Antibody Fv variants against ribosomal protein uS15

The target was small ribosomal subunit protein uS15 from Escherichia coli.

Target sequence: MSLSTEATAKIVSEFGRDANDTGSTEVQVALLTAQINHLQGHFAEHKKDHHSRRGLLRMVSQRRKLLDYLKRKDVARYTQLIERLGLRR

Starting Fv, numbered sequentially along each chain: VH: QVQLVQSGAEVKKPGASVKVSCKAFGYTFTFHTIHWVRQAPGQGLEWVGWILAKNGVTNYAQKFQGRVTMTRDTSISTAYMELSRLRSDDTAVYYCARESTVTLAFDIWGQGTMVTVSS VL: DIQMTQSPSSVSASVGDRVTIACRASESISNYLNWYQQRPGKAPQLLIYAASRLQSGVPSRFSGSGSGTDFTLTINSLQPEDFATYYCQQTSRSPWTFGGGTKLEIK

Predicted structure:
């Protein structure tokens, strides 16, 4: 399950450090968060889709790793990002 | 106290223009998209378009293309919608709304601005 | 454009009732479906996003379900403050269209 082209472009624009910042930690975390939010609704309707469940778990794990990395590297960027995404604590 | 506060009611004649403001409080304005949605009396909600606060890029519903202009002033955290060549069926409450980019939903709405177009 | 059809257009119910509101999209919109509540004279408020995710601060008596073209908002044990108009909205493809609304009235 993937985000639309329009949604992806808005996330890159809003969370990127500059116009070419498509792979920054903030952009990756924001893209994962949007995908996680939508994929969780999928499971309410398709409880037996174990392939998509494994994908969700991988995305949640990847997001945690990126957030942990950012927190170690730059606490100010981390704090701002979790606030922007509603991920406090 | 995250909120959007809109300018006051307007009464206009057909053919005129109106410019509605939407000032953001309590969050970083440039982190979000602002949408405009209108509601004619007794009717449902109609999407007008959006503006990216960070860079000013816009996207308008086809119905309004050529008549609507959305702008913003980041120094005062304010978005604007201007609608030209007004006609009576433009009479409506105009809302601004903040998009949460990760939820793709309008999580904060302004109080609305009534625009009345009458001869 | 993606047309969003809500049914019923109005419903009468009593405090404590369970109410179900339907929304159908003219083409698949995956999970890109929101629900809003609008009380008379007020701006709409977000209830549900991504078809089934409850917005922060929204009571748990509200729930959403569906994907693809058919979606449902359910309100368990209606409270006096729930009498309002409810709108669905798709965000799969521009323009981001709304359903026609469902007015929930006191019986």
């Amino acid at each position: 399950m993937s985000l639309s082209t329009e949604a992806t472009a808005k996330i890159v624009s809003e969370f990127g450090r500059d116009a070419n910042d498509t792979g920054s930690t903030e952009v990756q975390v924001a893209l994962l968060t949007a995908q996680i939010n939508h994929l969780q609704g999928h499971f309410a309707e398709h409880k037996k889709d174990h392939h998509s469940r494994r994908g969700l778990l991988r995305m949640v794990s990847q997001r945690r790793k990126l957030l942990d990395y950012l927190k170690r590297k730059d606490v100010a960027r981390y704090t701002q990002l979790i606030e922007r995404l509603g991920l406090r604590r | 106290q995250v909120q959007l506060v809109q300018s006051g009611a307007e009464v206009k004649k057909p053919g005129a223009s109106v410019k509605v403001s939407c000032k953001a409080f309590g969050y970083t304005f440039t982190f979000h998209t602002i949408h405009w949605v209108r509601q004619a009396p007794g009717q449902g909600l109609e999407w007008v378009g959006w503006i990216l606060a960070k860079n000013g890029v816009t996207n308008y519903a086809q119905k309004f293309q050529g008549r609507v202009t959305m702008t913003r002033d980041t120094s005062i955290s304010t978005a604007y919608m201007e609608l030209s060549r007004l006609r009576s069926d433009d009479t409506a409450v105009y809302y601004c709304a903040r998009e949460s980019t990760v939820t793709l939903a309008f999580d904060i709405w302004g109080q609305g601005t009534m625009v009345t177009v009458s001869s | 454009d993606i047309q969003m059809t809500q049914s019923p257009s109005s419903v009468s119910a009593s405090v404590g009732d369970r109410v179900t509101i339907a929304c159908r999209a003219s083409e698949s919109i995956s999970n890109y479906l929101n629900w809003y509540q609008q009380r008379p004279g007020k701006a709409p408020q977000l209830l549900i996003y991504a078809a089934s995710r409850l917005q922060s601060g929204v009571p748990s008596r509200f729930s959403g379900s569906g994907s693809g073209t058919d979606f449902t908002l359910t309100i368990n044990s209606l409270q006096p403050e729930d009498f309002a108009t409810y709108y669905c909205q798709q965000t799969s493809r521009s323009p981001w269209t709304f359903g026609g609304g469902t007015k929930l009235e006191i019986k």

All structures and binding outcomes described here were computed by a predictive model, and none was measured.

1. VH F31R and H32Q in CDR-H1, W50E in CDR-H2 and T101N in CDR-H3 together gave a poorer predicted binder than the starting Fv, which remained the parent sequence. VH Phe31 had rested against target Gln80 and Arg84, while VH Trp50 and Thr101 had packed against target Lys10 and hydrogen-bonded to target Glu6 and Glu14, respectively. The model could not place the mutant reliably. Losing aromatic surface may have hurt, but no single edit could be blamed.

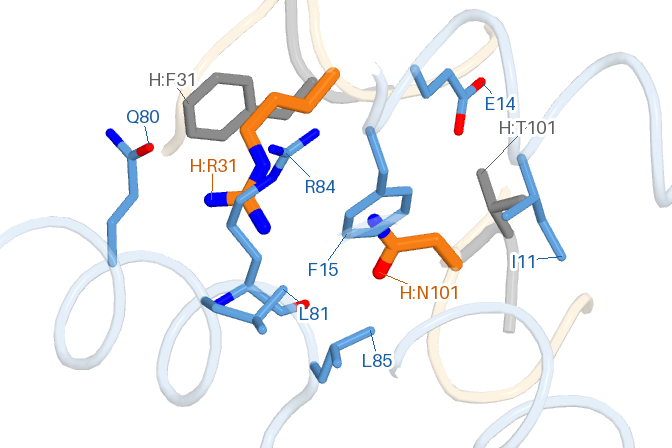
VH T101N and F31R are overlaid on the parent pose near target Ile11, Glu14, Gln80 and Arg84, with old side chains gray, new ones orange and target residues blue. Here and below, any dashes link polar atoms that lie close in one sampled model; the text counts only contacts that most of the models share.

2. VH L52I, in CDR-H2, was predicted to be advantageous and entered the parent sequence. Leucine had lain against target Lys10 and Glu14, and isoleucine kept only the latter contact. Target Glu6 gained a hydrogen bond from VL Ser94 and lost one from VH Trp50. Branching nearer the backbone may have adjusted how the loops sat, though the contacts did not clearly explain the gain.

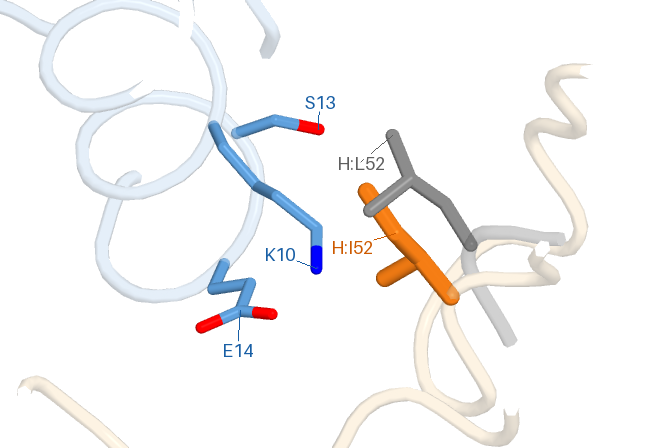
VH L52I is shown with target Lys10, Ser13 and Glu14.

3. With VH F31V (CDR-H1) and N55D (CDR-H2), plus VL S30Y (CDR-L1) and S92G (CDR-L3), the mutant was far less likely to bind, by the model, and was dropped. The edits removed the VH Phe31 ring from target Gln80 and Arg84 and put a charge where VH Asn55 had hydrogen-bonded to target Ser13. Both VL serines had only grazed the target. No dependable pose emerged, so the cause stayed unresolved.

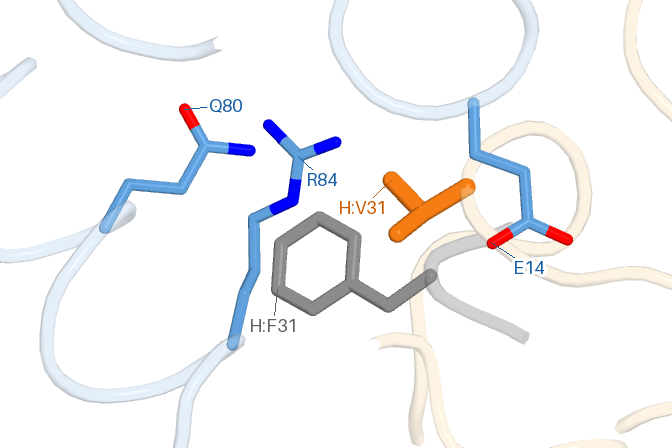
VH F31V is shown with target Glu14, Gln80 and Arg84.

4. VH F31Y (CDR-H1) and VL S30G (CDR-L1) were predicted to be tolerated without benefit, so the parent sequence stood. VH Tyr31 preserved the ring packing against target Gln80 and Arg84 and added a hydrogen bond to that glutamine. VL Gly30 gave up only a faint contact with target Met1. The ring seemed to matter more than the added hydroxyl.

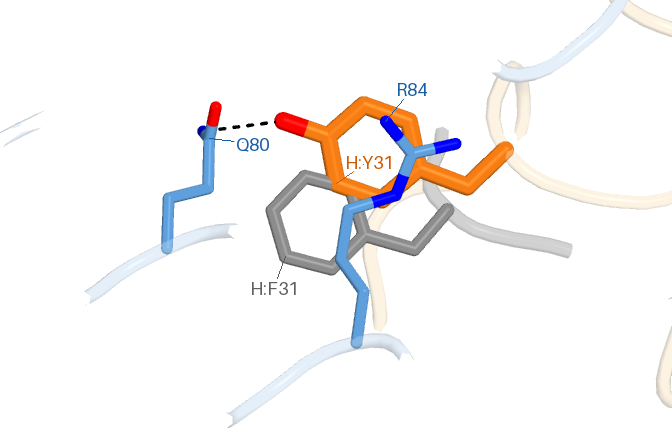
VH F31Y is shown with target Gln80 and Arg84.

5. VL R53N (CDR-L2) and S92L (CDR-L3) made a better predicted binder, and both were carried forward. VL Arg53 had hydrogen-bonded to target Gln40 and the backbone of target Asn37, whereas the shorter asparagine bonded to the target backbone at Asn37 and Gly41. VL Leu92, like the serine, only brushed target Ser4 and Glu6. Elsewhere, VH Trp50 regained its bond to target Glu6, and VH Lys54 no longer sat near the like charge of target Arg84. Either edit could have been responsible.

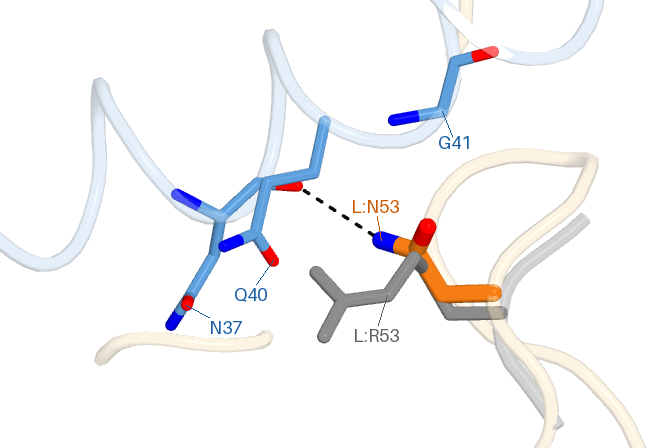
VL R53N is shown with target Asn37, Gln40 and Gly41.

6. VH H32F in CDR-H1, with VH S100Y, A105R and F106L in CDR-H3, was predicted to be advantageous, and this mutant became the parent sequence. VH Ser100 had made no stable contact, but tyrosine reached the target backbone and hydrogen-bonded at Arg84 and Leu85. VH position 32 still only skimmed target Glu14, and VH positions 105 and 106 stayed off the target. VH Val102 also gained packing against target Phe15. The tyrosine's reach was a plausible contributor, though it was never tested alone.

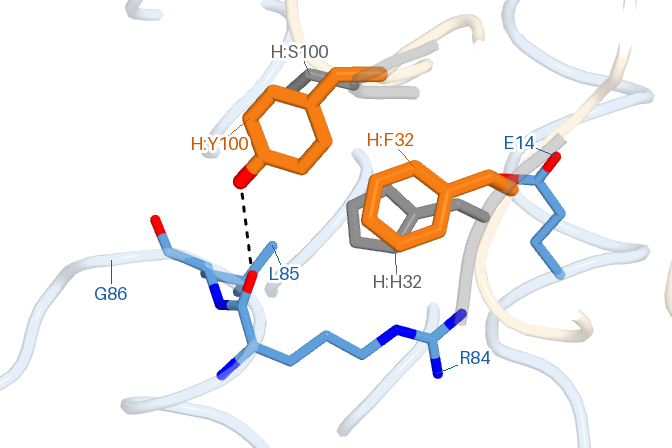
VH S100Y and H32F are shown with target Glu14, Arg84, Leu85 and Gly86.

7. VH W50N (CDR-H2) with VL R93K (CDR-L3) yielded a poorer predicted binder and was set aside. VH Trp50 had hydrogen-bonded to target Glu6 and packed against both it and target Lys10, while asparagine scarcely reached the lysine. VL position 93 stayed marginal to target Glu6, making the lost indole ring the likelier cause.

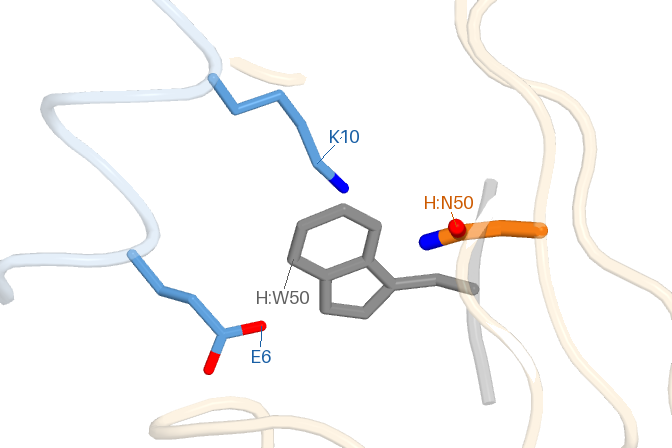
VH W50N is shown with target Glu6 and Lys10.

8. VH E99N, in CDR-H3, was predicted to be damaging and was not kept. The salt bridge from VH Glu99 to target Lys10 became a hydrogen bond from a neutral amide. A polar partner apparently could not replace a negative charge beside this lysine.

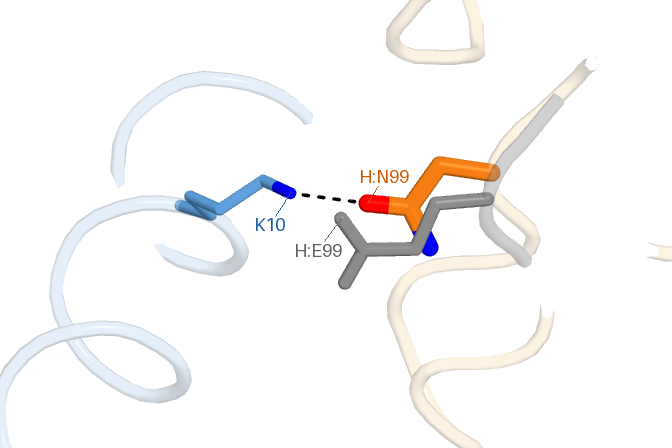
VH E99N is shown with target Lys10.

9. VH W50A, in CDR-H2, left the Fv less likely to bind, by the model, and tryptophan was retained. Alanine had no lasting contact with target Glu6 or Lys10, and nearby VH Ile52 also lost packing against that lysine. This single edit supported the inference from mutant 7 that the site suited a broad ring able to donate a hydrogen bond.

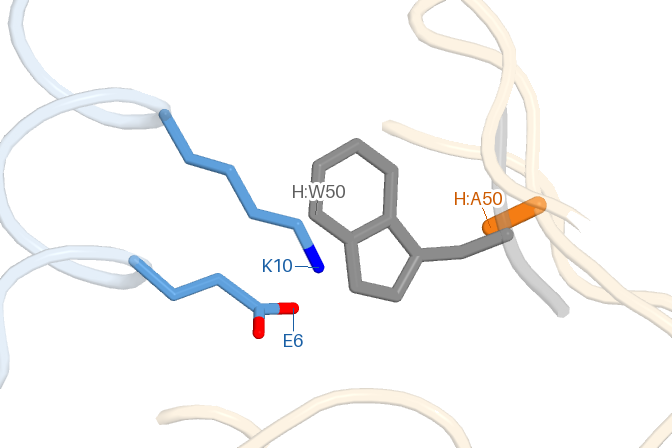
VH W50A is shown with target Glu6 and Lys10.

10. VL S52N (CDR-L2) and W96M (CDR-L3) were predicted to be damaging as a pair, and neither was adopted. VL position 52 merely traded glancing contacts with target Gly41 and Glu45 for one with target Ala44. Methionine could not supply the hydrogen bond from VL Trp96 to target Glu6, and VH Trp50 lost its hold on the same glutamate. Disruption around that residue seemed the more probable explanation.

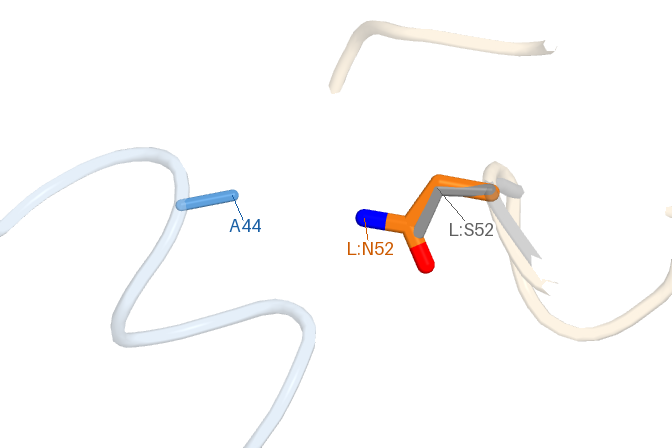
VL S52N is shown near target Ala44, with the parent overlaid on the mutant pose.

11. VH F31Y (CDR-H1) with the reversion VL N53R (CDR-L2) was about as likely to bind as the parent sequence, by the model, and did not replace it. VH Tyr31 again added a hydrogen bond to target Gln80. VL Asn53 had only light contacts by this stage, and arginine restored bonds to target Gln40 and the target Asn37 backbone. Extra hydrogen bonds at these sites appeared to add little.

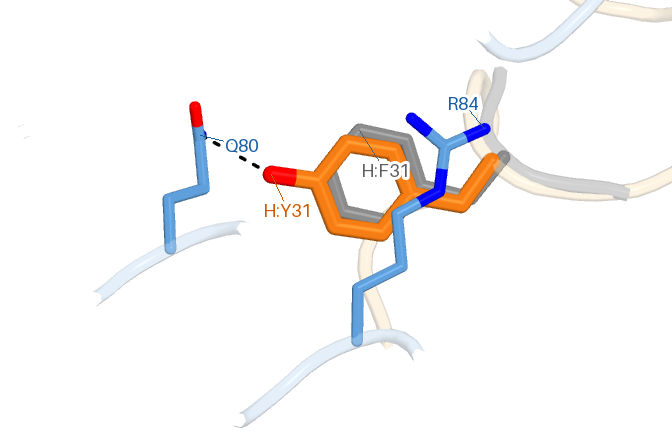
VH F31Y is shown beside target Gln80 and Arg84.

12. Combining VH F32H (CDR-H1), N55H and N59Y (CDR-H2) and T101E (CDR-H3) produced a poorer predicted binder, which was discarded. VH Thr101 had hydrogen-bonded to target Glu14, and glutamate put a like charge there instead. VH His55 gained a bond to the target Ser13 backbone, VH Tyr59 lost a faint contact with target Glu6, and VH His32 remained peripheral. Charge repulsion was a reasonable suspect, although it was not isolated.

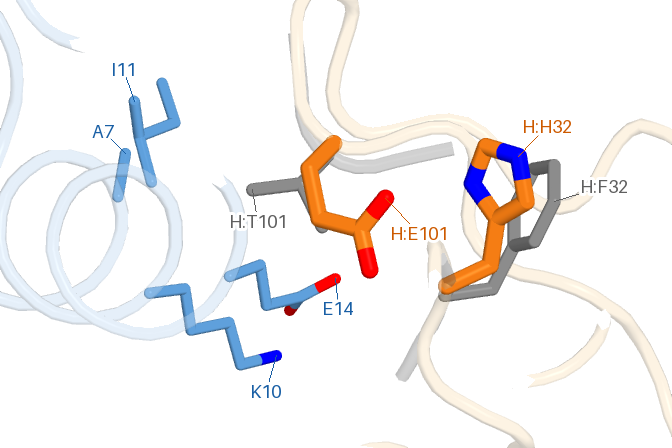
VH T101E and F32H are shown with target Ala7, Lys10, Ile11 and Glu14.

13. VH E99R, in CDR-H3, was predicted to be severely damaging, leaving the parent sequence unchanged. A positive charge now faced target Lys10 in place of the salt bridge. The Fv shifted, gaining contacts with target Glu83 while losing the bonds from VH Thr33 to target Glu14 and from VH Trp50 to target Glu6. With mutant 8, this suggested that removing the negative charge was costly and reversing it costlier.

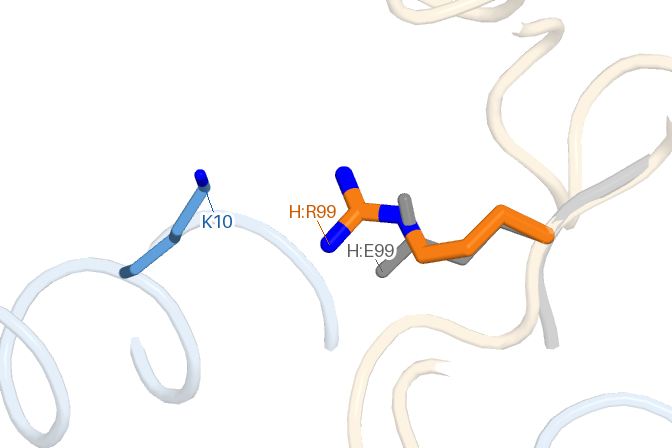
VH E99R is shown near target Lys10, with the parent overlaid on the mutant pose.

14. VH H35Q (CDR-H1) and V102I (CDR-H3) made the Fv more likely to bind, by the model, and both joined the parent sequence. VH Val102 had nestled against target Phe15, Ala34 and Leu85. Isoleucine kept those contacts and extended to target Ile11, Ala30 and Thr33, while VH position 35 hardly met target Lys10 before or after. Better filling of a largely hydrophobic pocket probably helped, though the edits were not separated.

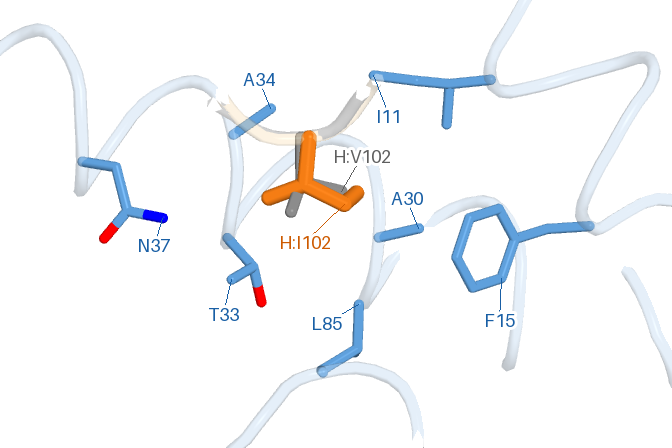
VH V102I is shown with target Ile11, Phe15, Ala30, Thr33, Ala34, Asn37 and Leu85.

15. VL N31L, in CDR-L1, was predicted to be tolerated but brought no gain and was not carried forward. Asparagine had hydrogen-bonded to the backbone and side chain of target His38, whereas leucine leaned on target Gly41 and His42. The new packing may have offset the lost bonds.

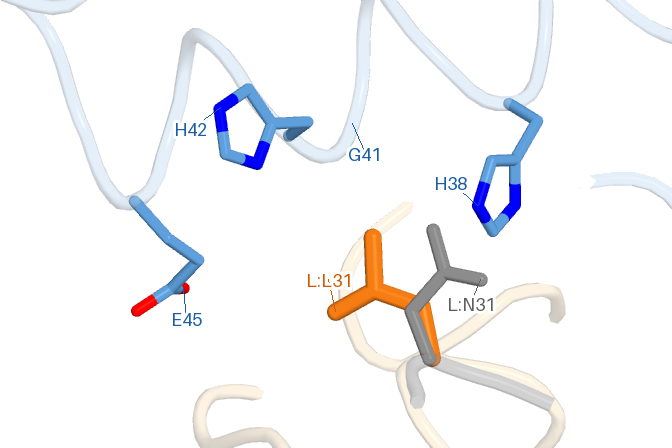
VL N31L is shown with target His38, Gly41, His42 and Glu45.

16. VL S94T, in CDR-L3, gave a much poorer predicted binder, and serine stayed. VL Ser94 had hydrogen-bonded to target Glu6 through both backbone and side chain, but threonine made only slight contact. VH Trp50 also lost its bond to that glutamate. Since threonine retained a hydroxyl, its extra methyl group presumably upset a closely fitted polar site.

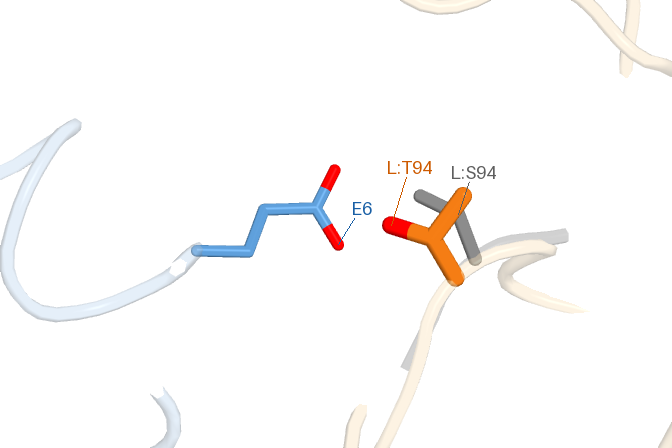
VL S94T is shown near target Glu6, with the parent overlaid on the mutant pose.

Mutant 14 was the best design overall and a far better predicted binder than the start. It carried VH H32F, H35Q, L52I, S100Y, V102I, A105R and F106L, with VL R53N and S92L.

Final sequence: VH: QVQLVQSGAEVKKPGASVKVSCKAFGYTFTFFTIQWVRQAPGQGLEWVGWIIAKNGVTNYAQKFQGRVTMTRDTSISTAYMELSRLRSDDTAVYYCAREYTITLRLDIWGQGTMVTVSS VL: DIQMTQSPSSVSASVGDRVTIACRASESISNYLNWYQQRPGKAPQLLIYAASNLQSGVPSRFSGSGSGTDFTLTINSLQPEDFATYYCQQTLRSPWTFGGGTKLEIK

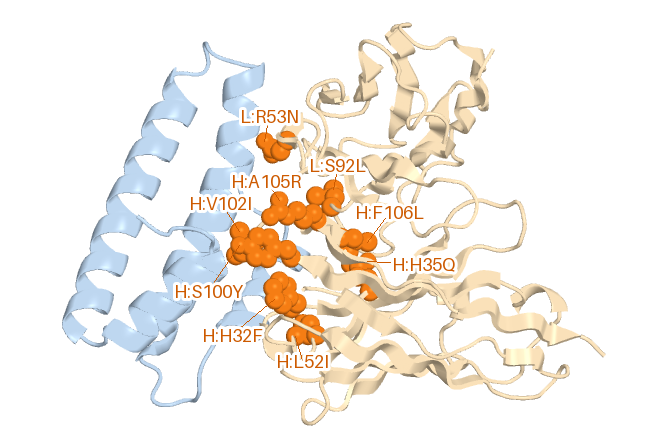
The final complex is shown with the target pale blue, the binder pale orange and side chains that differ from the start as orange spheres.

The predictions favored a binder that gripped the helical face bearing target Glu6, Lys10 and Glu14. In the confidently modelled final interface, target Glu6 took hydrogen bonds from VH Trp50, VL Trp96 and the small VL Ser94. Target Lys10 paired with acidic VH Glu99 and lay against VH Trp50 and Ile52, while target Glu14 was met by neutral, polar VH Thr33 and Thr101. Alongside, the favored designs placed a branched hydrophobic residue, VH Ile102, in the pocket around target Phe15 and Leu85, and an aromatic ring at VH position 31 against target Gln80 and Arg84. VL positions 31 and 53 accepted more varied chemistry.

The predictions argued against shrinking VH Trp50, neutralizing or reversing VH Glu99, and adding a branch at VL Ser94. Less directly, they disfavored replacing VL Trp96 or placing an acid at VH position 101, next to target Glu14.